Mutations in a minibinder against an XdhC Rossmann domain-containing protein

The target was an XdhC Rossmann domain-containing protein from Streptomyces.

Target sequence: MDTRTAVCVLTHDAKSDIPLLSRALGLPLAYVGAMGSRRTHDQRLERLREVGVTEAQLARLHSPIGLDLGARTPEGTAVSITSEIIAHTNHGTGLPLTHISGPIHRTAPVLSLARS

Starting binder sequence: GPRRTIRFFLPKKLDPKKTRFRPLPLTLPDIEVILIDSEGNEYVAPPDDSDNAILGVLEDEDGRFVRALAPRSELELRAR

This is the structural model for those sequences.
């Protein structure tokens, strides 16, 4: 796993995901996210601190995973997660384009994210 | 360009006979997707296809959903 790797933890269990997240946040990964309620997120942060994960490392954790699209279907949630990964790896804001300035500059397919 | 890898760690064991993939009409080029189930079984795209991934959802027999990208081709259990 390297700077081209995204890790998405979809287990929903704050107790079982700590070793994985602790290791992932210590690596120079492109993206680290974890699914769960806000309560699961709070428990996760506390446990990660207990095992020595720094605040700088925790700042890299996308939890709860995904952009807030108001999604209420599995398909909408899949788009929410994928959209956050794309935005993060392309250094996009994730904001509505109407609320940002500057060029909306992509002439390649949306998924040329794999290019460095 | 360099390929990206997305690793999805799933909340349950996948049973290929009881898990369905419901694709959306969106393909992500130059991405390798690896699904890891709760028992550590890996599901990867065959290497003889394109490097594209298909956005979709996995659904088990109980209608529970795993929200992830899937490999472009059919799921293939990696033996280990």
């Amino acid at each position: 796993m390297d700077t081209r790797t995204a890790v998405c933890v979809l287990t929903h269990d704050a107790k079982s995901d700590i070793p994985l997240l602790s290791r992932a946040l210590g690596l120079p990964l492109a993206y680290v996210g974890a699914m769960g309620s806000r309560r699961t997120h709070d428990q996760r942060l506390e446990r990660l601190r207990e095992v020595g994960v720094t605040e700088a490392q925790l700042a890299r954790l996308h939890s709860p995973i995904g952009l807030d699209l108001g999604a209420r279907t599995p398909e909408g949630t899949a788009v929410s997660i994928t959209s956050e990964i794309i935005a993060h790896t392309n250094h996009g804001t994730g904001l509505p384009l109407t609320h940002i300035s500057g060029p909306i500059h992509r002439t390649a397919p949306v998924l040329s994210l794999a290019r460095s | 360009g360099p390929r990206r890898t997305i690793r999805f760690f799933l909340p349950k064991k996948l049973d290929p006979k009881k898990t369905r993939f419901r694709p959306l009409p969106l393909t992500l080029p130059d991405i390798e997707v690896i699904l890891i189930d709760s028992e550590g079984n890996e599901y990867v795209a065959p290497p003889d296809d394109s490097d594209n991934a298909i956005l979709g959802v996995l659904e088990d027999e109980d209608g529970r959903f795993v929200r992830a990208l899937a490999p472009r081709s059919e799921l293939e259990l990696r033996a280990r």

All structures and outcomes described here were predicted by computation, and none was tested experimentally.

The first round put glycine in place of the binder's Phe9, lysine in place of Arg4, isoleucine in place of Leu28 and methionine in place of Leu69. In predicted binding, a large advantage went to the starting design, which remained the running best. Phe9 had rested against target Val7 and Leu20 while its backbone paired with target Cys8 and Leu10, but the variant could not be placed reliably. Glycine may have removed that packing and loosened the strand, although its effect was not isolated.

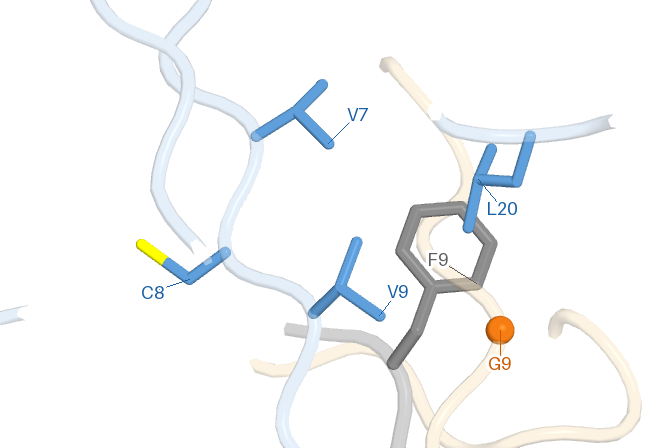
Glycine (orange) in place of binder Phe9 (gray), overlaid on the earlier pose, with target Val7, Cys8 and Leu20 (blue). In every panel, a dashed line is a polar contact in that particular model; the text follows the consensus of the predictions, so the two can differ.

With methionine in place of Pro2 and glutamine in place of Arg7, the predicted strength of binding persisted, and neither mutation was kept. Methionine still met target Arg4, while glutamine preserved the packing against target Met1 and Thr5 and the backbone hydrogen bonds to Ala6 and Cys8. The charge at binder position 7 therefore seemed dispensable.

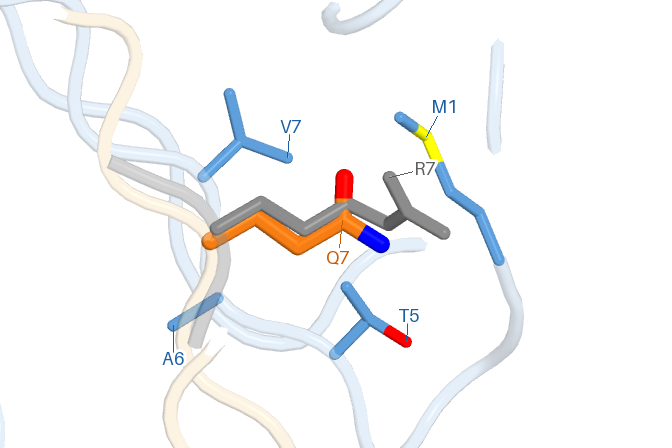
Glutamine in place of binder Arg7, with target Met1, Thr5 and Ala6.

Taken together, glycine in place of Thr5, tyrosine in place of Phe8 and methionine in place of both Thr27 and Leu28 were predicted to disfavor binding strongly, and were discarded. No dependable pose emerged. Binder Thr5 had paired with the backbone of target Arg4 and Ala6, and Phe8 had covered target Cys8 and Leu10, so a more flexible strand or a buried hydroxyl could have been responsible.

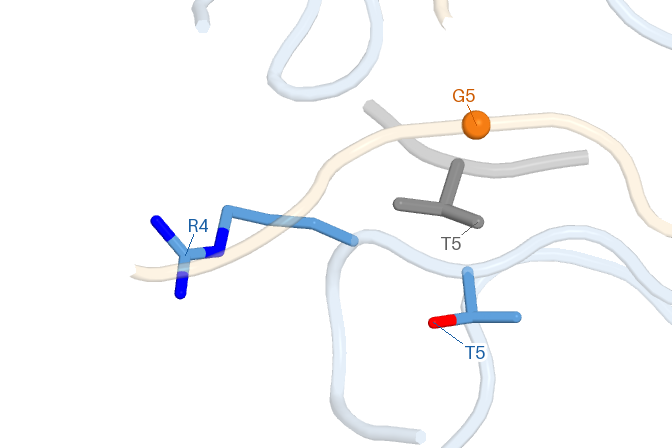
Glycine in place of binder Thr5, with target Arg4 and Thr5.

With valine in place of Arg4 and lysine in place of Arg67, the binder's modelled hold was essentially unchanged, and the running best stood. Position 4 still only grazed the target, while position 67 exchanged target Pro74 and Thr77 for Met35.

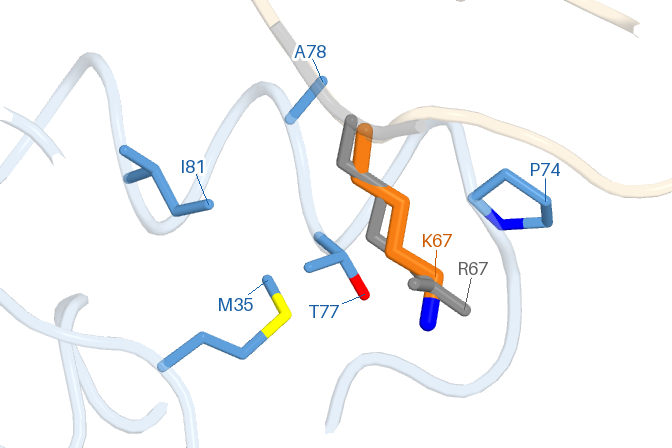
Lysine in place of binder Arg67, with target Met35, Pro74 and Thr77.

As far as predicted binding went, valine in place of Phe65 with isoleucine in place of Leu69 was neutral, and was not retained. Valine maintained contact with target Pro74, suggesting that no ring was needed, and isoleucine, in a loop, settled more closely against target Thr82.

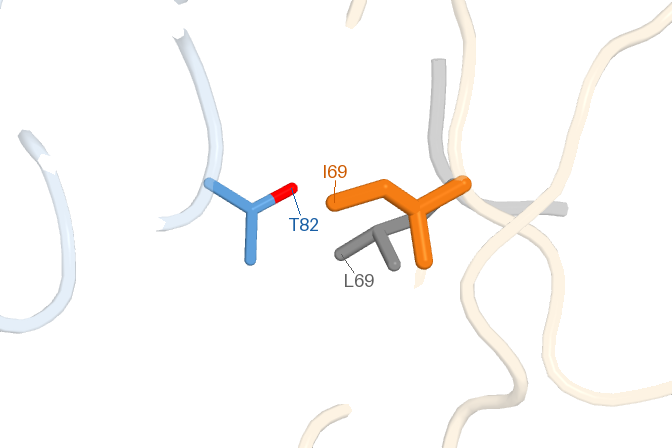
Isoleucine in place of binder Leu69, with target Thr82.

Round six combined lysine in place of Arg22, glutamate in place of Leu28, phenylalanine in place of Leu55 and isoleucine in place of Val66. The computed binding outcome was a wash, leaving the running best in place. Lysine, also positively charged, conserved the salt bridge to target Glu75. Glu28 reached target Ile86 and Asn90, and Phe55 leaned on target Thr82, without net benefit.

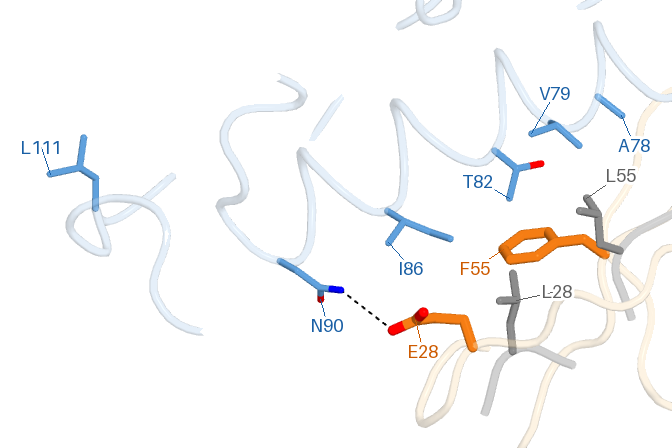
Glutamate in place of binder Leu28 and phenylalanine in place of Leu55, with target Thr82, Ile86 and Asn90.

Phenylalanine in place of Leu55 recurred alongside serine in place of Pro29 and tyrosine in place of both Pro2 and Ala68. The running best held a wide advantage in predicted binding and was retained. Pro2 had touched target Arg4 and Ala68 had skimmed target Leu10, but without a reliable new pose the contacts offered no explanation. Phe55, tolerated earlier, was an unlikely sole cause.

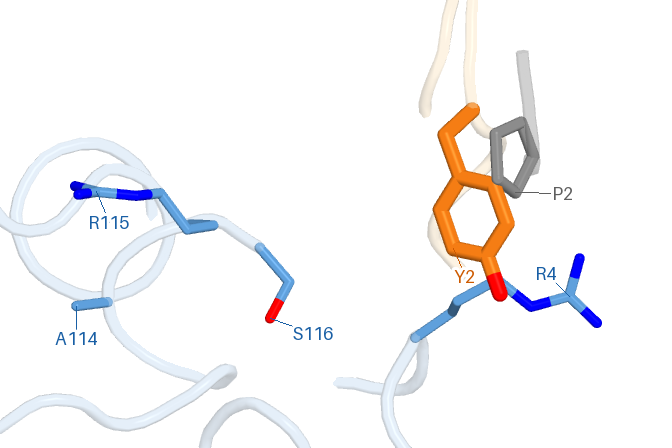
Tyrosine in place of binder Pro2, with target Arg4, Ala114 and Arg115.

For the variant with glutamine in place of Arg4 and serine in place of Thr5, computed binding strength held level, and the pair was set aside. Glutamine remained peripheral, whereas serine kept the strand pairing and added a hydrogen bond to target Thr5.

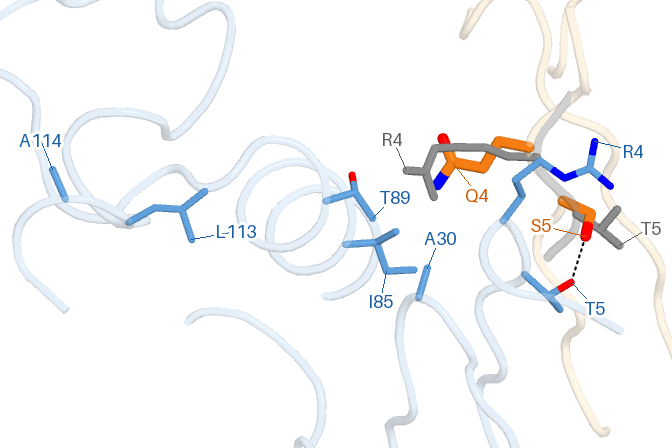
Glutamine in place of binder Arg4 and serine in place of Thr5, with target Arg4, Thr5 and Thr89.

As a pair, leucine in place of Arg4 and tyrosine in place of Phe9 appeared to favor binding in the prediction, and both entered the running best. Leucine nestled against Thr89 on a target helix, which arginine had only brushed, and binder Leu55 closed on target Thr82. Tyrosine reproduced phenylalanine's contacts. Improved nonpolar packing was a plausible cause, though neither mutation was tested alone.

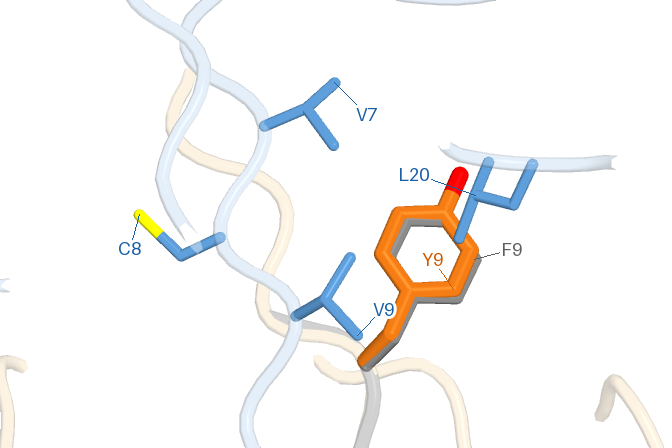
Tyrosine in place of binder Phe9, with target Val7, Cys8 and Leu20.

With tyrosine in place of Arg22 and asparagine in place of Val57, the modelled hold loosened, and both were rejected. Uncharged tyrosine lost the salt bridge to target Glu75, and polar asparagine gave up most of valine's packing against target Pro74 and Glu75. Either loss could have weakened the attachment to this helix.

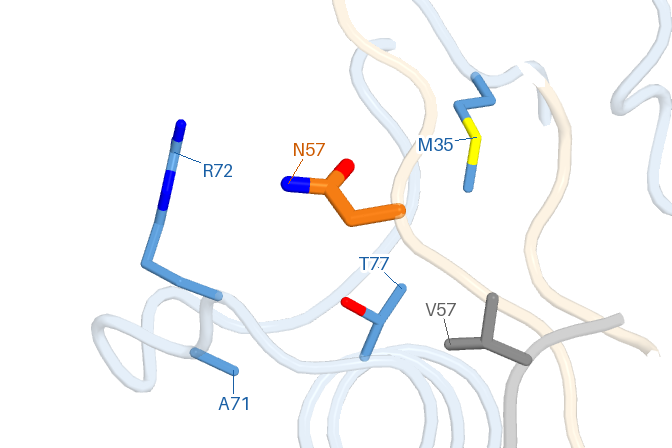
Asparagine in place of binder Val57, with the old binder overlaid on the new pose and target Met35, Ala71, Arg72 and Thr77.

Round eleven introduced alanine in place of Thr5, lysine in place of Arg7 and proline in place of both Val57 and Phe65. For predicted binding the set was highly detrimental, and it was dropped. Positions 5 and 7 kept their contacts, but both prolines lost touch with target Pro74 and the binder shifted. Lacking an amide hydrogen, proline may have disrupted the two strands that carried it.

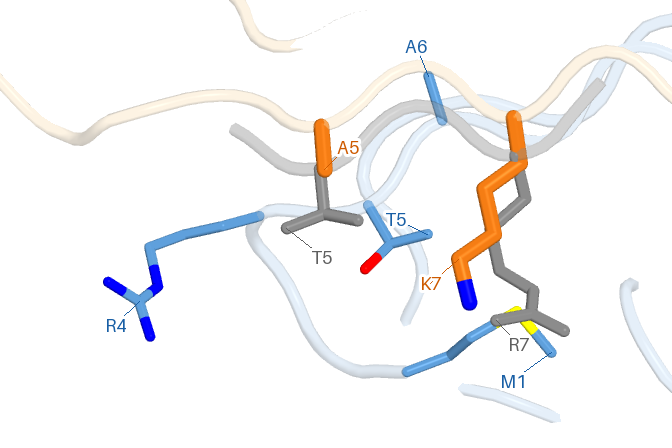
Alanine in place of binder Thr5 and lysine in place of Arg7, with target Met1, Arg4, Thr5 and Ala6.

The expected binding outcome for valine in place of Ile31 and serine in place of Ile54 was a gain, and both were carried forward. Neither isoleucine had made steady contact; valine now just reached target Leu111, and serine stayed clear. The effect may have been indirect, since binder Leu26 gained a backbone hydrogen bond to target Ser116 and Leu4 moved from target Thr89 to Arg4 and Thr5.

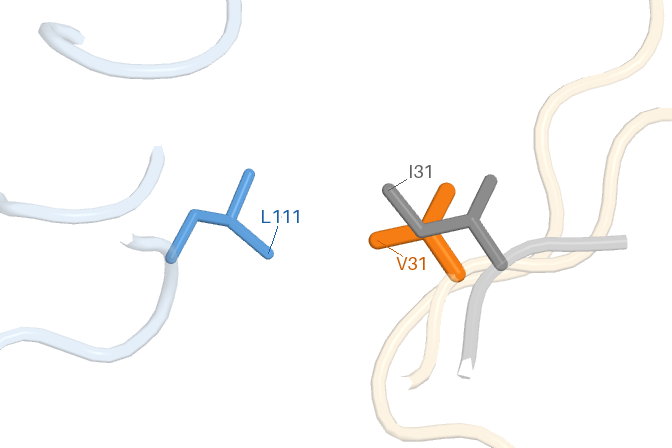
Valine in place of binder Ile31, with target Leu111.

When arginine in place of both Phe65 and Leu69 was compared with the running best, predicted binding heavily favored the latter, which stayed. Arg65 abandoned target Pro74, Arg69 only skirted target Ala78 and Ile81, and binder Pro2 and Leu4 lost contacts. This largely nonpolar surface probably suited the added charges poorly.

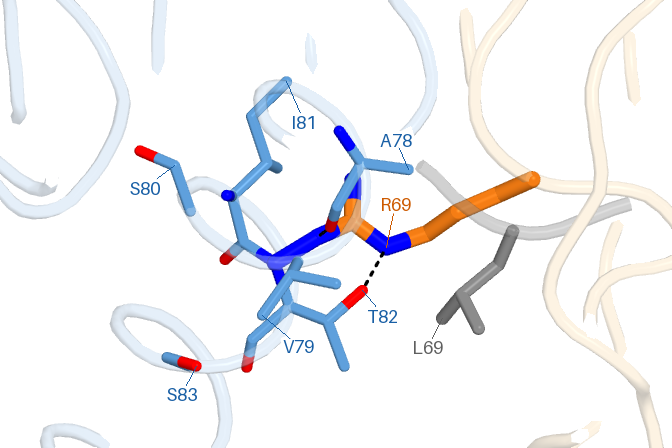
Arginine in place of binder Leu69, with target Ala78, Ile81 and Thr82.

With isoleucine in place of both Phe65 and Arg67, the expected strength of binding was maintained, and the running best was kept. Packing against target Pro74, Thr77 and Ala78 disappeared at these positions, suggesting that neither original side chain was essential.

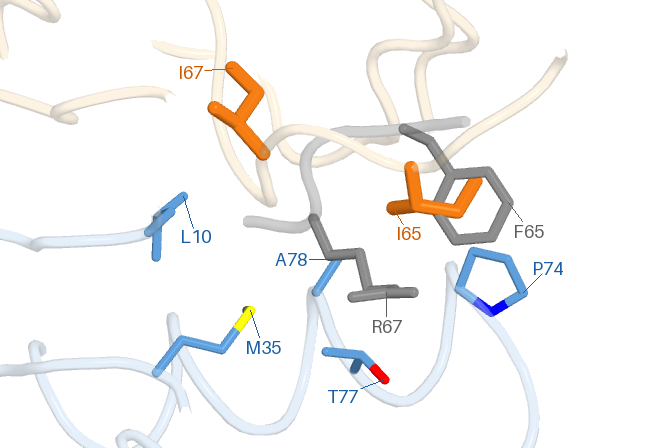
Isoleucine in place of binder Phe65 and Arg67, with target Leu10, Pro74 and Thr77.

Taken jointly, threonine in place of Tyr9 and phenylalanine in place of Leu10 were computed to disfavor binding, and were not adopted. Threonine retained the backbone pairing and contact with target Leu20 but lost target Val7, while binder position 10 remained marginal. As with glycine earlier, removing the ring at position 9 was the likelier cause.

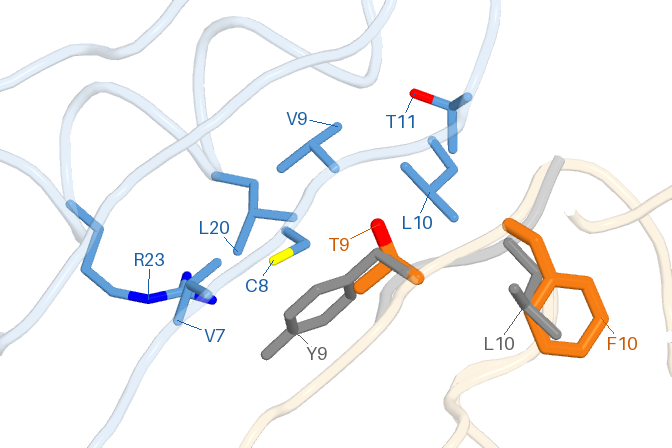
Threonine in place of binder Tyr9 and phenylalanine in place of Leu10, with target Val7, Thr11 and Leu20.

Round sixteen brought asparagine in place of both Thr5 and Arg64, arginine in place of Thr27 and leucine in place of Phe65. The predicted hold tightened, giving a new running best. Asn5 supplemented the strand pairing with hydrogen bonds to target Thr5 and the backbone of target Arg4. Arg27 kept the backbone pairing with target Ala114, packed against it and bonded to the backbone of target Arg115. Asn64 took over the contact with target Pro74 from position 65. The added hydrogen bonds may have helped, but no single mutation could be credited.

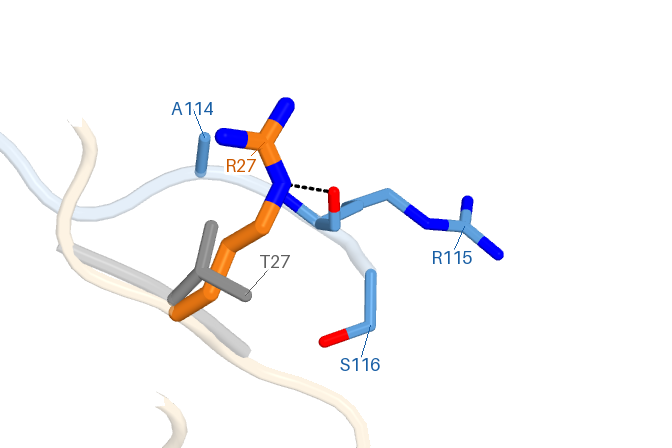
Arginine in place of binder Thr27, with target Ala114, Arg115 and Ser116.

This design, which accumulated the mutations of rounds nine, twelve and sixteen, was the best overall. Its interface was modelled with confidence, and it was predicted to bind far better than the starting design.

Final binder sequence: GPRLNIRFYLPKKLDPKKTRFRPLPLRLPDVEVILIDSEGNEYVAPPDDSDNASLGVLEDEDGNLVRALAPRSELELRAR

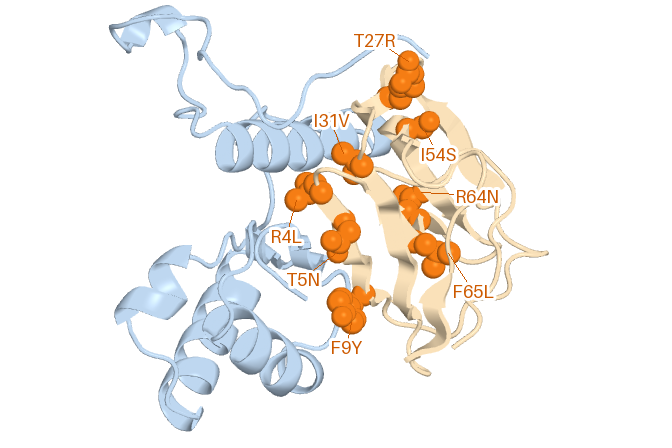
The final complex, with the target pale blue, the binder pale orange and the mutated side chains as orange spheres.

Overall, the predictions favored a binder strand paired through positions 5, 7 and 9 with the target backbone from Arg4 to Leu10, carrying a small polar residue at 5 and an aromatic ring at 9 against target Val7 and Leu20. At the target helices, they favored a positive charge at binder position 22 for target Glu75, valine at 57 for target Pro74, and nonpolar side chains at 55 and 69 near target Thr82. The best design also engaged the target's tail, from Leu111 to Ser116, through leucines at 4 and 28 and arginine at 27. The mutations to avoid, all inferred from combinations, were glycine or proline in the contacting strands, loss of the ring at 9 or the charge at 22, asparagine at 57, and arginines at 65 and 69.